# A minibinder against a DUF4304 domain-containing protein

## The starting interface

The starting design was a 94-residue minibinder set against a DUF4304 domain-containing protein.

Target sequence, which may be one domain of the protein: MADGSAPTAQQAFTALMRARIAPGLRALGFKGSGRTYELPHLETWALIGFQKAAHSTAEHIEFTVNVTVADKRGWAQARRREPHLPARPSPNTVYGAAAWHSRIGRLLPANRDTWWTISATTDPEPVARGVISAVTEYALPAIRERRRA

Starting binder: MSDVEVIIATPDEPRKQATVRFRHRGRILIARLTYLPRNRARVEVFDERGNLLASRVVDLNNPEEAGYEDIKKLHAAGDEERLERLLRAFGLDQ

Here is the predicted structure of the unmutated complex.
């Protein structure tokens, strides 16, 4: 029997995103693919981004979730002052006062930086559930609160 | 109020690098953080004109250099406390 090559952590992460996390986010109303998702709104950019840790390897990936909310009119005004700013903010970039930003762990009750780990042998289901729960229970309410501010 | 205000913090995952432009005591500084093999990191601080003020390669396995551990996760350094710890480690907080 010929052996296939073992899957990598990167392949597992890509599969986790495509098969579980992206569909879960879309069920919550997000649009997007890969590592960047938007909750559409007439007046605000509301964005979620997935960030991999720099020490991730073929065997081990750590990642977290970034949440960004920016008023669209305020963002357009910031772009006039700083023309190098993109047409829409990147959720993984911090823009100071121009856009509200939080790592998802700072939105959780424990209020500590929260990262998920995946390898080729990691069961993806608990990871996906944890991510979607954190978005549902903490990121979405934070987005709603920032939209009213 | 913190002595540090982040202006922009941008990760560059392909280069294993992150850049933070921030204000410290009225001065604009740029920190560039690069993850290196064997769990090390290069930390560079520039002034607004691009002059290198400090550069150091730190060993992230060394507990005495634990203040740099966030580098390997390329934290968007929107956490001003982490930037203040970096400045103290370089002697740039005065």
């Amino acid at each position: 029997m010929a052996d296939g090559s073992a899957p990598t952590a990167q392949q597992a992460f890509t599969a986790l995103m495509r098969a579980r996390i992206a569909p879960g986010l879309r069920a919550l109303g997000f649009k997007g693919s890969g590592r960047t998702y938007e909750l559409p709104h007439l007046e605000t950019w509301a964005l979620i981004g997935f960030q991999k840790a720099a020490h991730s390897t073929a065997e081990h990936i750590e990642f977290t979730v970034n949440v960004t909310v920016a008023d669209k009119r305020g963002w357009a005004q910031a772009r006039r002052r700083e023309p190098h700013l993109p047409a829409r903010p990147s959720p993984n970039t911090v823009y100071g006062a121009a856009a509200w930003h939080s790592r998802i762990g700072r939105l959780l009750p424990a209020n500590r930086d929260t990262w998920w780990t995946i390898s080729a042998t990691t069961d993806p289901e608990p990871v996906a559930r944890g991510v979607i729960s954190a978005v549902t229970e903490y990121a979405l309410p934070a987005i709603r609160e920032r939209r009213r501010a | 109020m913190s002595d540090v205000e982040v202006i922009i913090a941008t990760p560059d995952e392909p280069r294993k690098q992150a850049t933070v432009r921030f204000r410290h005591r009225g001065r604009i500084l740029i920190a560039r953080l690069t993850y290196l093999p064997r769990n090390r990191a290069r930390v560079e601080v520039f002034d607004e004109r691009g002059n290198l003020l400090a550069s150091r390669v730190v060993d992230l396995n060394n507990p005495e250099e634990a203040g740099y551990e966030d580098i390997k996760k390329l934290h968007a350094a929107g956490d001003e406390e982490r930037l203040e710890r970096l400045l103290r480690a370089f002697g740039l907080d005065q």

The binder's first strand lay along a target loop, with Ile8 against target Thr93 and Tyr95, Ala9 hydrogen-bonded backbone to backbone with target Val94, and Pro11 on target Asn92. Binder Glu13, in the following loop, formed salt bridges with target Arg35 and Lys52. Binder Lys16 (second strand), Tyr35 (third strand), and Lys72 and Lys73 (first helix) gathered around the target loop carrying Ala54 and His55. Just past that helix, binder His75 reached target Arg103.

All structures and binding changes were computed, and none was checked by measurement. Each step applied swaps to the current lead, and they were carried forward only if predicted binding improved. Swaps always refer to binder positions.

## The first strand and the loop after the first helix

Step 1 combined A9F and Y35F. Ala9 had bonded to target Val94, and Tyr35 had rested on target Ala54 and His55. The predicted interface was far less stable, and no reliable pose emerged. Phenylalanine may have crowded the backbone pairing at position 9, although the lost tyrosine hydroxyl could also have mattered.

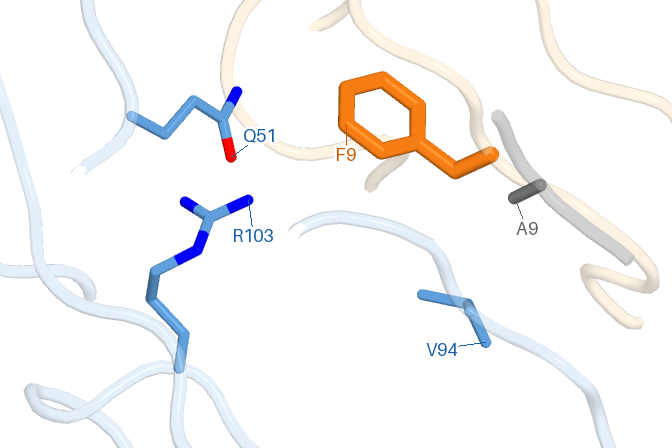
The A9F swap, with the old side chain in gray, the new one in orange, and target Gln51, Val94 and Arg103 in blue. Each close-up shows one of several predicted models, with close polar atoms joined by dashes; only those that persist from model to model count as bonds in the text.

Step 2 made A9G and E13D, shortening the residue on target Val94 and the one bridging target Arg35 and Lys52. The computed call was much weaker binding than the starting design, with no dependable placement. Glycine tends to loosen a strand, and aspartate keeps the charge with less reach, so either could have been responsible.

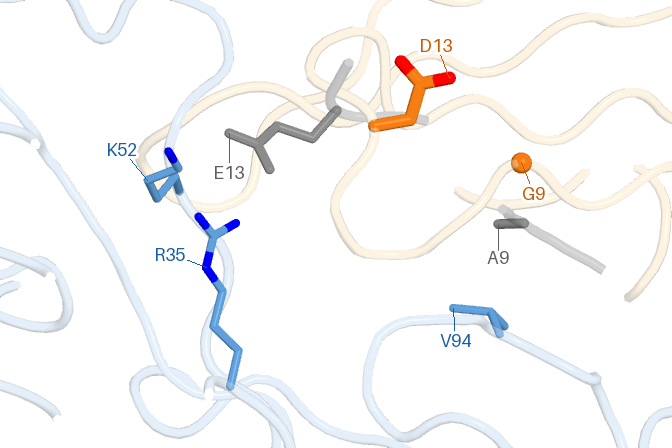
E13D and A9G with target Arg35, Lys52 and Val94.

Step 3 paired E69Q with H75D. Glu69, in the first helix, had no lasting target contact, while His75 had hydrogen-bonded to target Arg103. Modelling placed the pair above the starting design, and it became the current lead. Asp75 formed a salt bridge with target Arg103, despite the like charge of target Asp113 nearby, and Gln69 stayed off the interface. The new charge pair was the likelier explanation, but neither swap was tested alone.

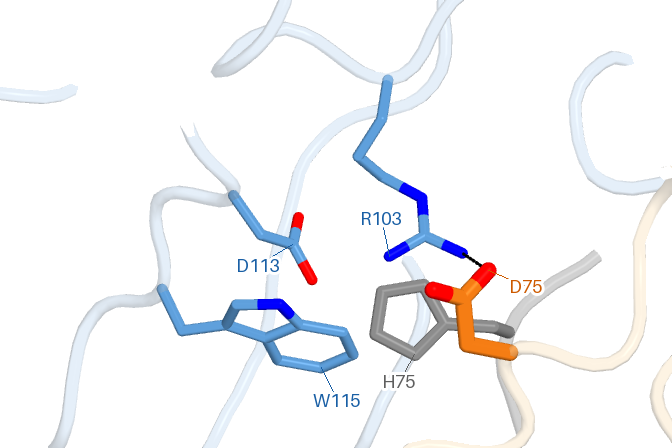
H75D with target Arg103, Asp113 and Trp115.

Step 4 introduced A9V and K72G. Both old residues had made backbone hydrogen bonds, Ala9 to target Val94 and Lys72 to target Ala54 and His55. The variant showed far poorer predicted binding and could not be placed with confidence. Backbone bonds depend on local shape, which a branched valine or a flexible glycine in the helix might have disturbed.

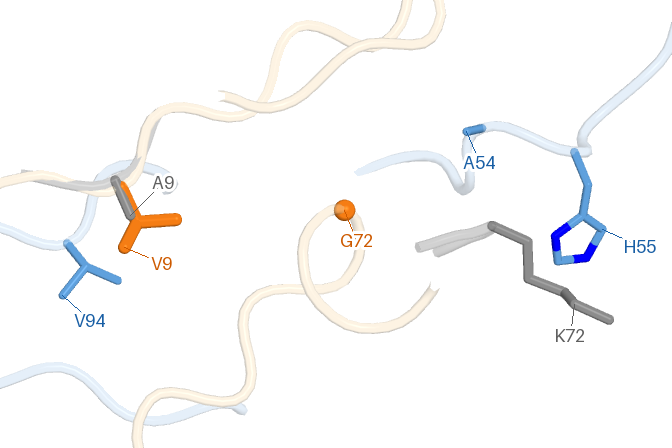
K72G and A9V laid onto the earlier pose, with target Ala54, His55 and Val94.

Step 5 brought together V6F, I7R, Y35F and D75E. Val6 had grazed target Gly96, and Ile7 the target stretch from Val94 to Gly96. Tyr35 had covered target Ala54 and His55, and Asp75 had paired with target Arg103. The swaps were predicted to compromise affinity severely. No trustworthy pose remained to show why, though larger side chains on the first strand may have hindered its approach.

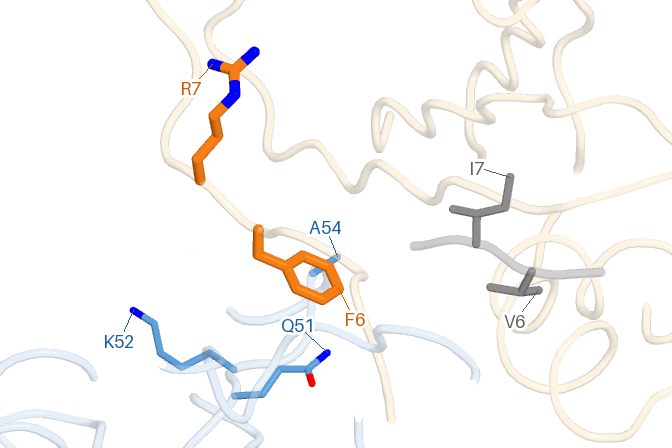
I7R and V6F laid onto the earlier pose, with target Gln51, Lys52 and Ala54.

Step 6 tried I7K, A9F, K16Y and K72L. Ile7 had brushed the target loop around Val94, to which Ala9 bonded. Lys16 had bonded to the backbone of target Ala54, and Lys72 to target Ala54 and His55. With these swaps in place, the modelled binder fell far short of the current lead and had no settled pose. Disturbing its hold on both loops at once was a plausible cause.

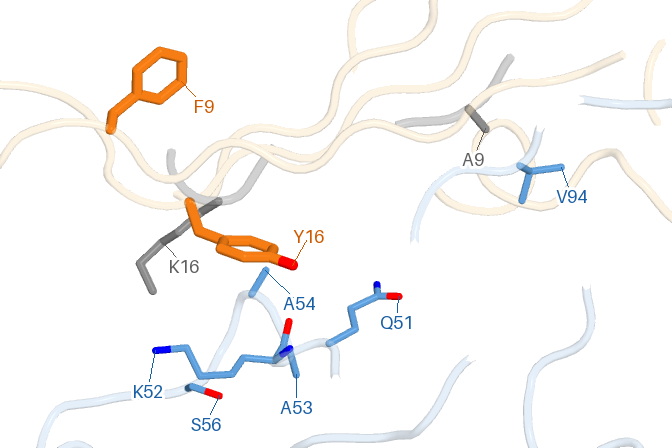
K16Y and A9F laid onto the earlier pose, with target residues including Ala54, Ser56 and Val94.

Step 7 made T10D and E13T. Thr10 had lightly touched target Thr93, and Glu13 had formed a salt bridge with target Lys52. The resulting interface was predicted to be much less stable, and its geometry was uncertain. Threonine could not supply the lost charge, and aspartate is a poor strand former, so both may have contributed.

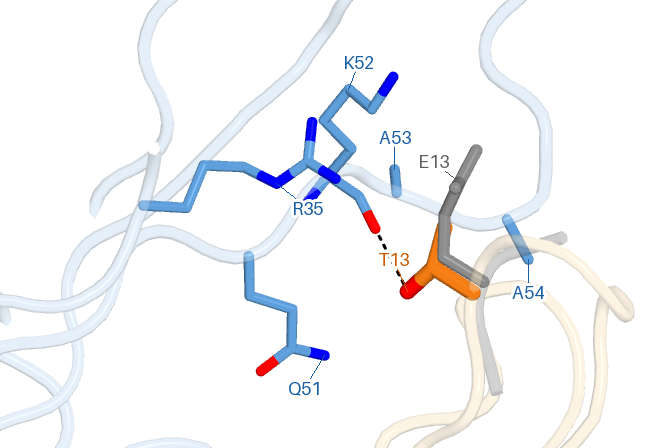
E13T with target residues including Arg35 and Lys52.

Step 8 combined A9L and Y35F, at the residues facing target Val94 and target Ala54 and His55, respectively. The computed call was greatly weakened binding. Leu9 kept the backbone bond and leaned on target Val94, and Phe35 kept both of the tyrosine's partners. However, binder Lys16 lost its bond to target Ala54, and binder Lys72 lost its backbone pairing with target Ala54 and His55. Swaps that fitted locally may thus have nudged the binder off the neighbouring loop.

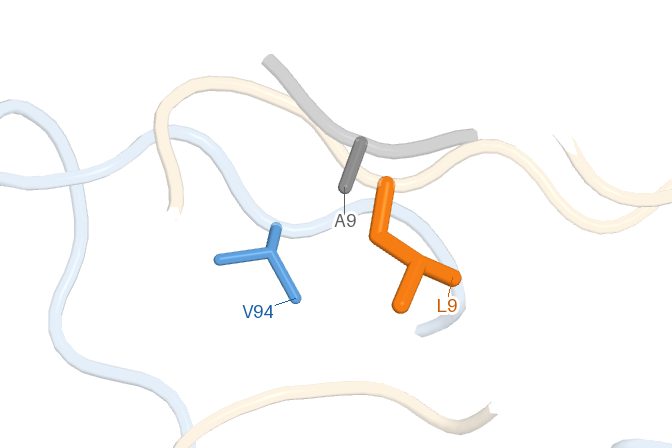
A9L beside target Val94.

## The first helix and the charged contacts

Step 9 made the single swap G67D, at a first-helix position with no lasting target contact. The prediction put it above the current lead, and it was carried forward. Asp67 made no steady contact either, so the contacts did not explain the gain. Replacing a flexible glycine may have steadied the helix.

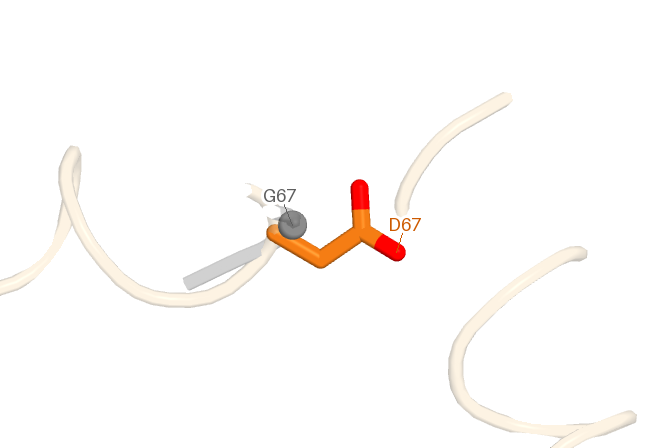
G67D, with no target residue close enough to be drawn.

Step 10 introduced A9V, E13R, K16M and K73L. Ala9 had bonded to target Val94, Glu13 to target Arg35 and Lys52, and Lys16 to target Ala54. Lys73 had lain against target Ala53, His55 and Trp115 while pairing with target Glu62. The variant showed much poorer computed binding, without a credible pose. Arginine at position 13 probably faced repulsion from the target's positive charges, while neither methionine nor leucine could replace a lysine's polar contacts.

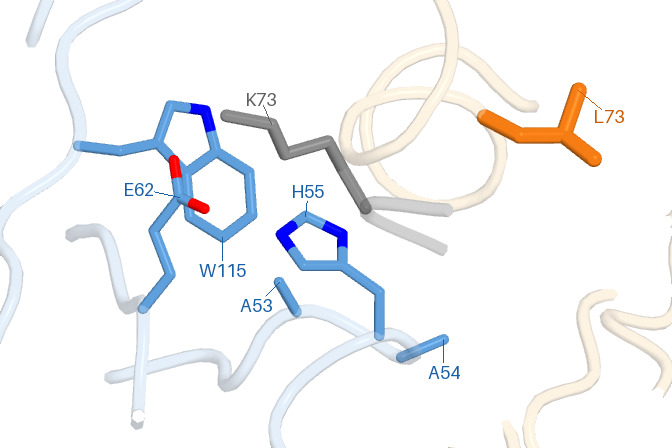
K73L laid onto the earlier pose, with target Ala53, Ala54, His55, Glu62 and Trp115.

Step 11 paired D3S with K72L. Asp3, in a loop near the binder's N-terminus, had no steady partner, whereas Lys72 had rested on target His55 and bonded through its backbone to target Ala54 and His55. The swaps boosted predicted affinity, and both were kept. Leu72 sat against target Ala54, the backbones of binder Lys73 and Leu74 gained bonds to target Arg103, and binder Pro11 met target Gln51. In exchange, Lys73 left target Ala53 and His55, and binder Glu13 lost target Arg35. Leucine's fit against the small, nonpolar alanine may have reseated the helix end, though D3S could not be ruled out.

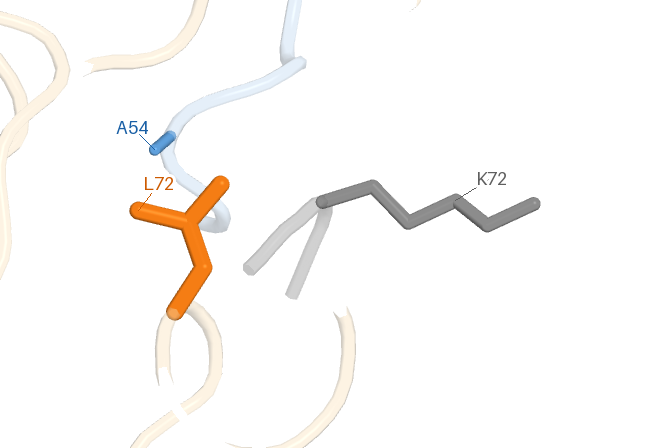
K72L beside target Ala54, with the old binder laid onto the new pose.

Step 12 tried A9D, T10Q, E13T and Q17E. Ala9 had engaged target Val94, and Glu13 target Lys52, while Thr10 and the second strand's Gln17 had only skimmed target Thr93 and Ala54, respectively. With these in place, the binder was predicted to underperform the current lead by a wide margin, and its position was unresolved. A charge beside the nonpolar valine and the missing salt bridge were both plausible costs.

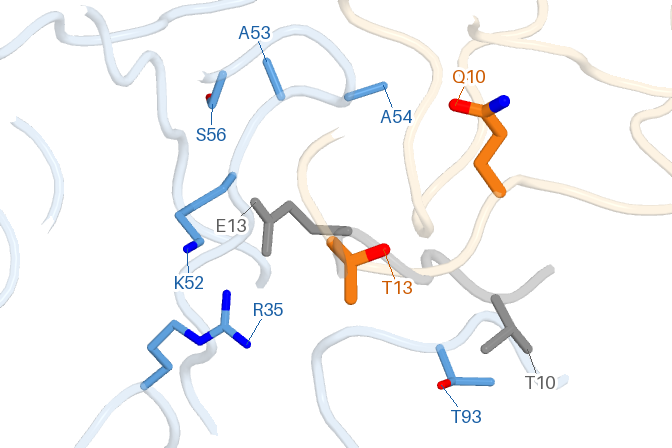
E13T and T10Q with target residues including Arg35, Lys52 and Thr93.

## Around target Ala54 and the neighbouring strands

Step 13 made K16A and K73N. Lys16 had bonded to the backbone of target Ala54 and Ser56. Lys73 had touched target Trp115, with its backbone bonded to target Gln51 and Arg103. The modelled interface was less stable than that of the current lead. Asn73 kept those contacts, met target Ala53 and bonded to the backbone of target Ala54, which Ala16 scarcely reached. On the first strand, binder Thr10 gained a bond to target Thr93, while binder Ile7 lost one to target Gly96. Removing the long hydrogen-bond donor at position 16 probably outweighed the gains.

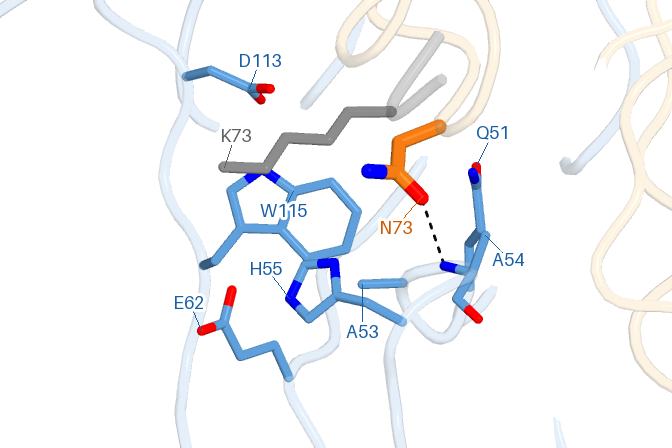
K73N with target residues including Gln51, Ala53, Ala54 and Trp115.

Step 14 tested Y35R alone, replacing the ring that had lain on target Ala54 and His55. The computed call was far weaker binding. The new arginine retained only target His55, and binder Leu72 also came away from target Ala54. This suggested that a flexible, charged chain could not support the packing around this loop as tyrosine had.

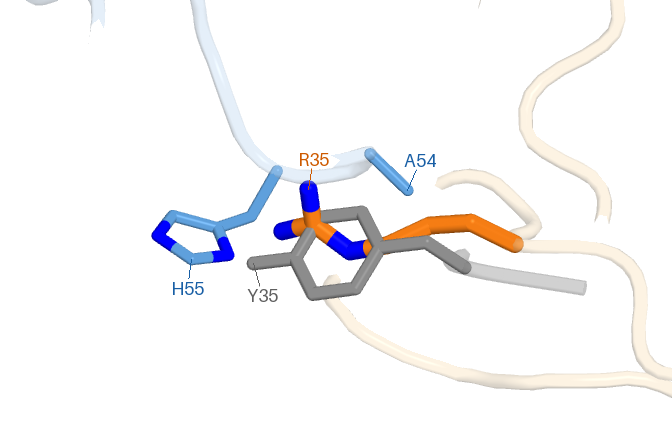
Y35R with target Ala54 and His55.

Step 15 combined I8F, P11I, E13A and Y35V. Ile8 had contacted target Thr93 and Tyr95, Pro11 target Gln51 and Asn92, Glu13 target Lys52, and Tyr35 target Ala54 and His55. Modelling placed the variant far below the current lead. Phe8 kept its partners, but Ile11 and Val35 made only glancing contact, and Ala13 touched target Lys52 without a salt bridge. Binder Leu72 again left target Ala54. The drop probably reflected several losses together.

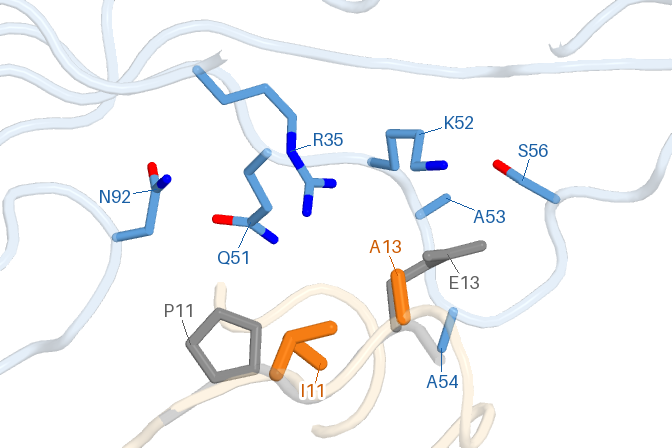
E13A and P11I with target residues including Gln51, Lys52, Ala54 and Asn92.

Step 16 paired Q17M with L72F. Gln17 had grazed target Ala54, and Leu72 had sat against it. The variant showed far poorer predicted binding. Neither new side chain held a steady contact, binder Tyr35 lost target His55, and binder Lys73 lost its bond to target Gln51, although the first strand picked up target Glu82, His84 and Leu85. Phenylalanine may have been too bulky for the leucine's place, but its effect was not isolated.

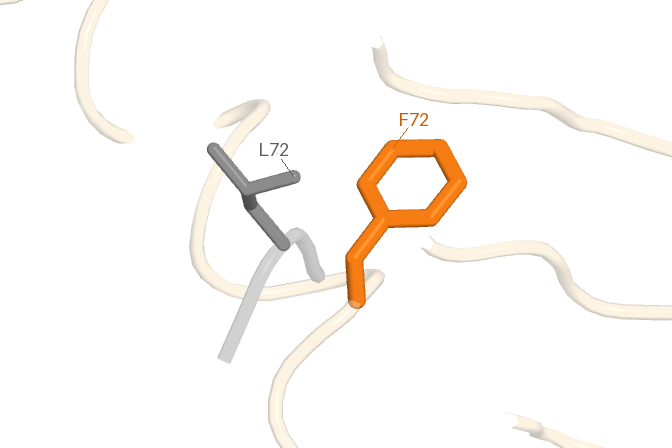
L72F, with the old binder laid onto the new pose and no target residue near enough to be drawn.

Step 17 tested K16I alone, at the lysine that had bonded to the backbone of target Ala54 and Ser56. The swap sharply compromised predicted affinity. The binder shifted, bringing Ile16 against target Tyr95 with a backbone bond to target Glu82, and binder Glu13 no longer lay on target Lys52. The lysine's amino group probably helped fix the binder's position, consistent with the decline of every variant that replaced it.

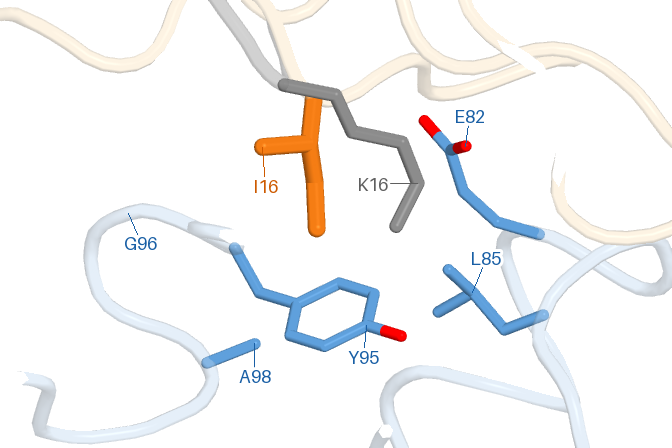
K16I with target residues including Glu82, Leu85 and Tyr95, the old binder laid onto the new pose.

Step 18 introduced P11Y, K73N, A76S and D79L. Pro11 had rested on target Gln51 and Asn92, and Lys73 had engaged target Gln51, Arg103 and Trp115. Ala76, in the loop, had brushed target Val94, and Asp79, in the second helix, had no steady contact. With these swaps in place, the binder outperformed the current lead in the prediction, and all were kept. Tyr11 lay on target Ala54, and Asn73 added a bond to that residue's backbone while keeping the lysine's partners. Ser76 nestled against target Val94 and His101, bonding to the histidine's backbone and side chain, while Leu79 hardly reached the target. Binder Glu13 regained target Arg35, though binder Ile7 lost its bond to target Gly96. The short polar side chains plausibly helped by meeting exposed backbone groups, but no single swap could be credited.

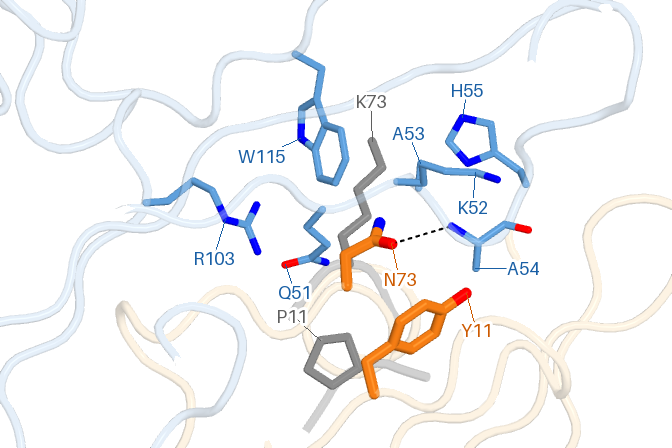
K73N and P11Y with target residues including Gln51, Ala54, Arg103 and Trp115.

## The whole interface

The best design came from step 18 and was predicted to bind far better than the start, with a confidently modelled interface. It carried D3S, P11Y, G67D, E69Q, K72L, K73N, H75D, A76S and D79L.

Final binder: MSSVEVIIATYDEPRKQATVRFRHRGRILIARLTYLPRNRARVEVFDERGNLLASRVVDLNNPEEADYQDILNLDSAGLEERLERLLRAFGLDQ

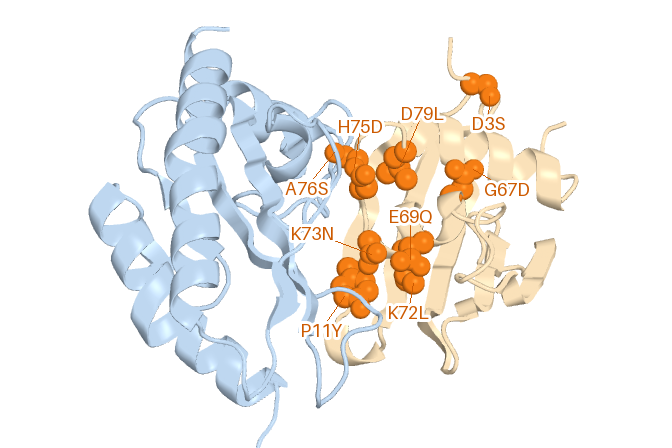
The final complex, with the target in pale blue, the binder in pale orange and side chains that differ from the start as orange spheres.

The predictions favored a binder that held two target loops and the strand carrying His101 and Arg103. Along target Thr93 to Gly96, that meant nonpolar binder Val6 and Ile8, Thr10, and a small Ala9 making the backbone bond. Around target Ala54, it meant packing from binder Tyr11, Tyr35 and Leu72, with hydrogen bonds to the target backbone from binder Lys16 and Asn73. A small hydroxyl side chain at binder position 76 suited target His101.

Acidic side chains suited the target's basic residues. Binder Glu13 reached target Arg35 and Lys52, and binder Asp75 ended up paired with target Arg106, while the backbone of binder positions 73 and 74 held target Arg103. Like charges remained close between binder Asp75 and target Asp113, and between binder Arg82 and target Arg106.

The clearest things to avoid were isoleucine at binder position 16 and arginine at 35, each heavily penalized on its own. Every variant that replaced binder Ala9 or Glu13 also fared far worse, as did those with glycine or phenylalanine at 72, though always alongside other swaps. The predictions therefore favored keeping binder Ala9, Glu13, Lys16 and Tyr35 while refining the first helix and the loop after it.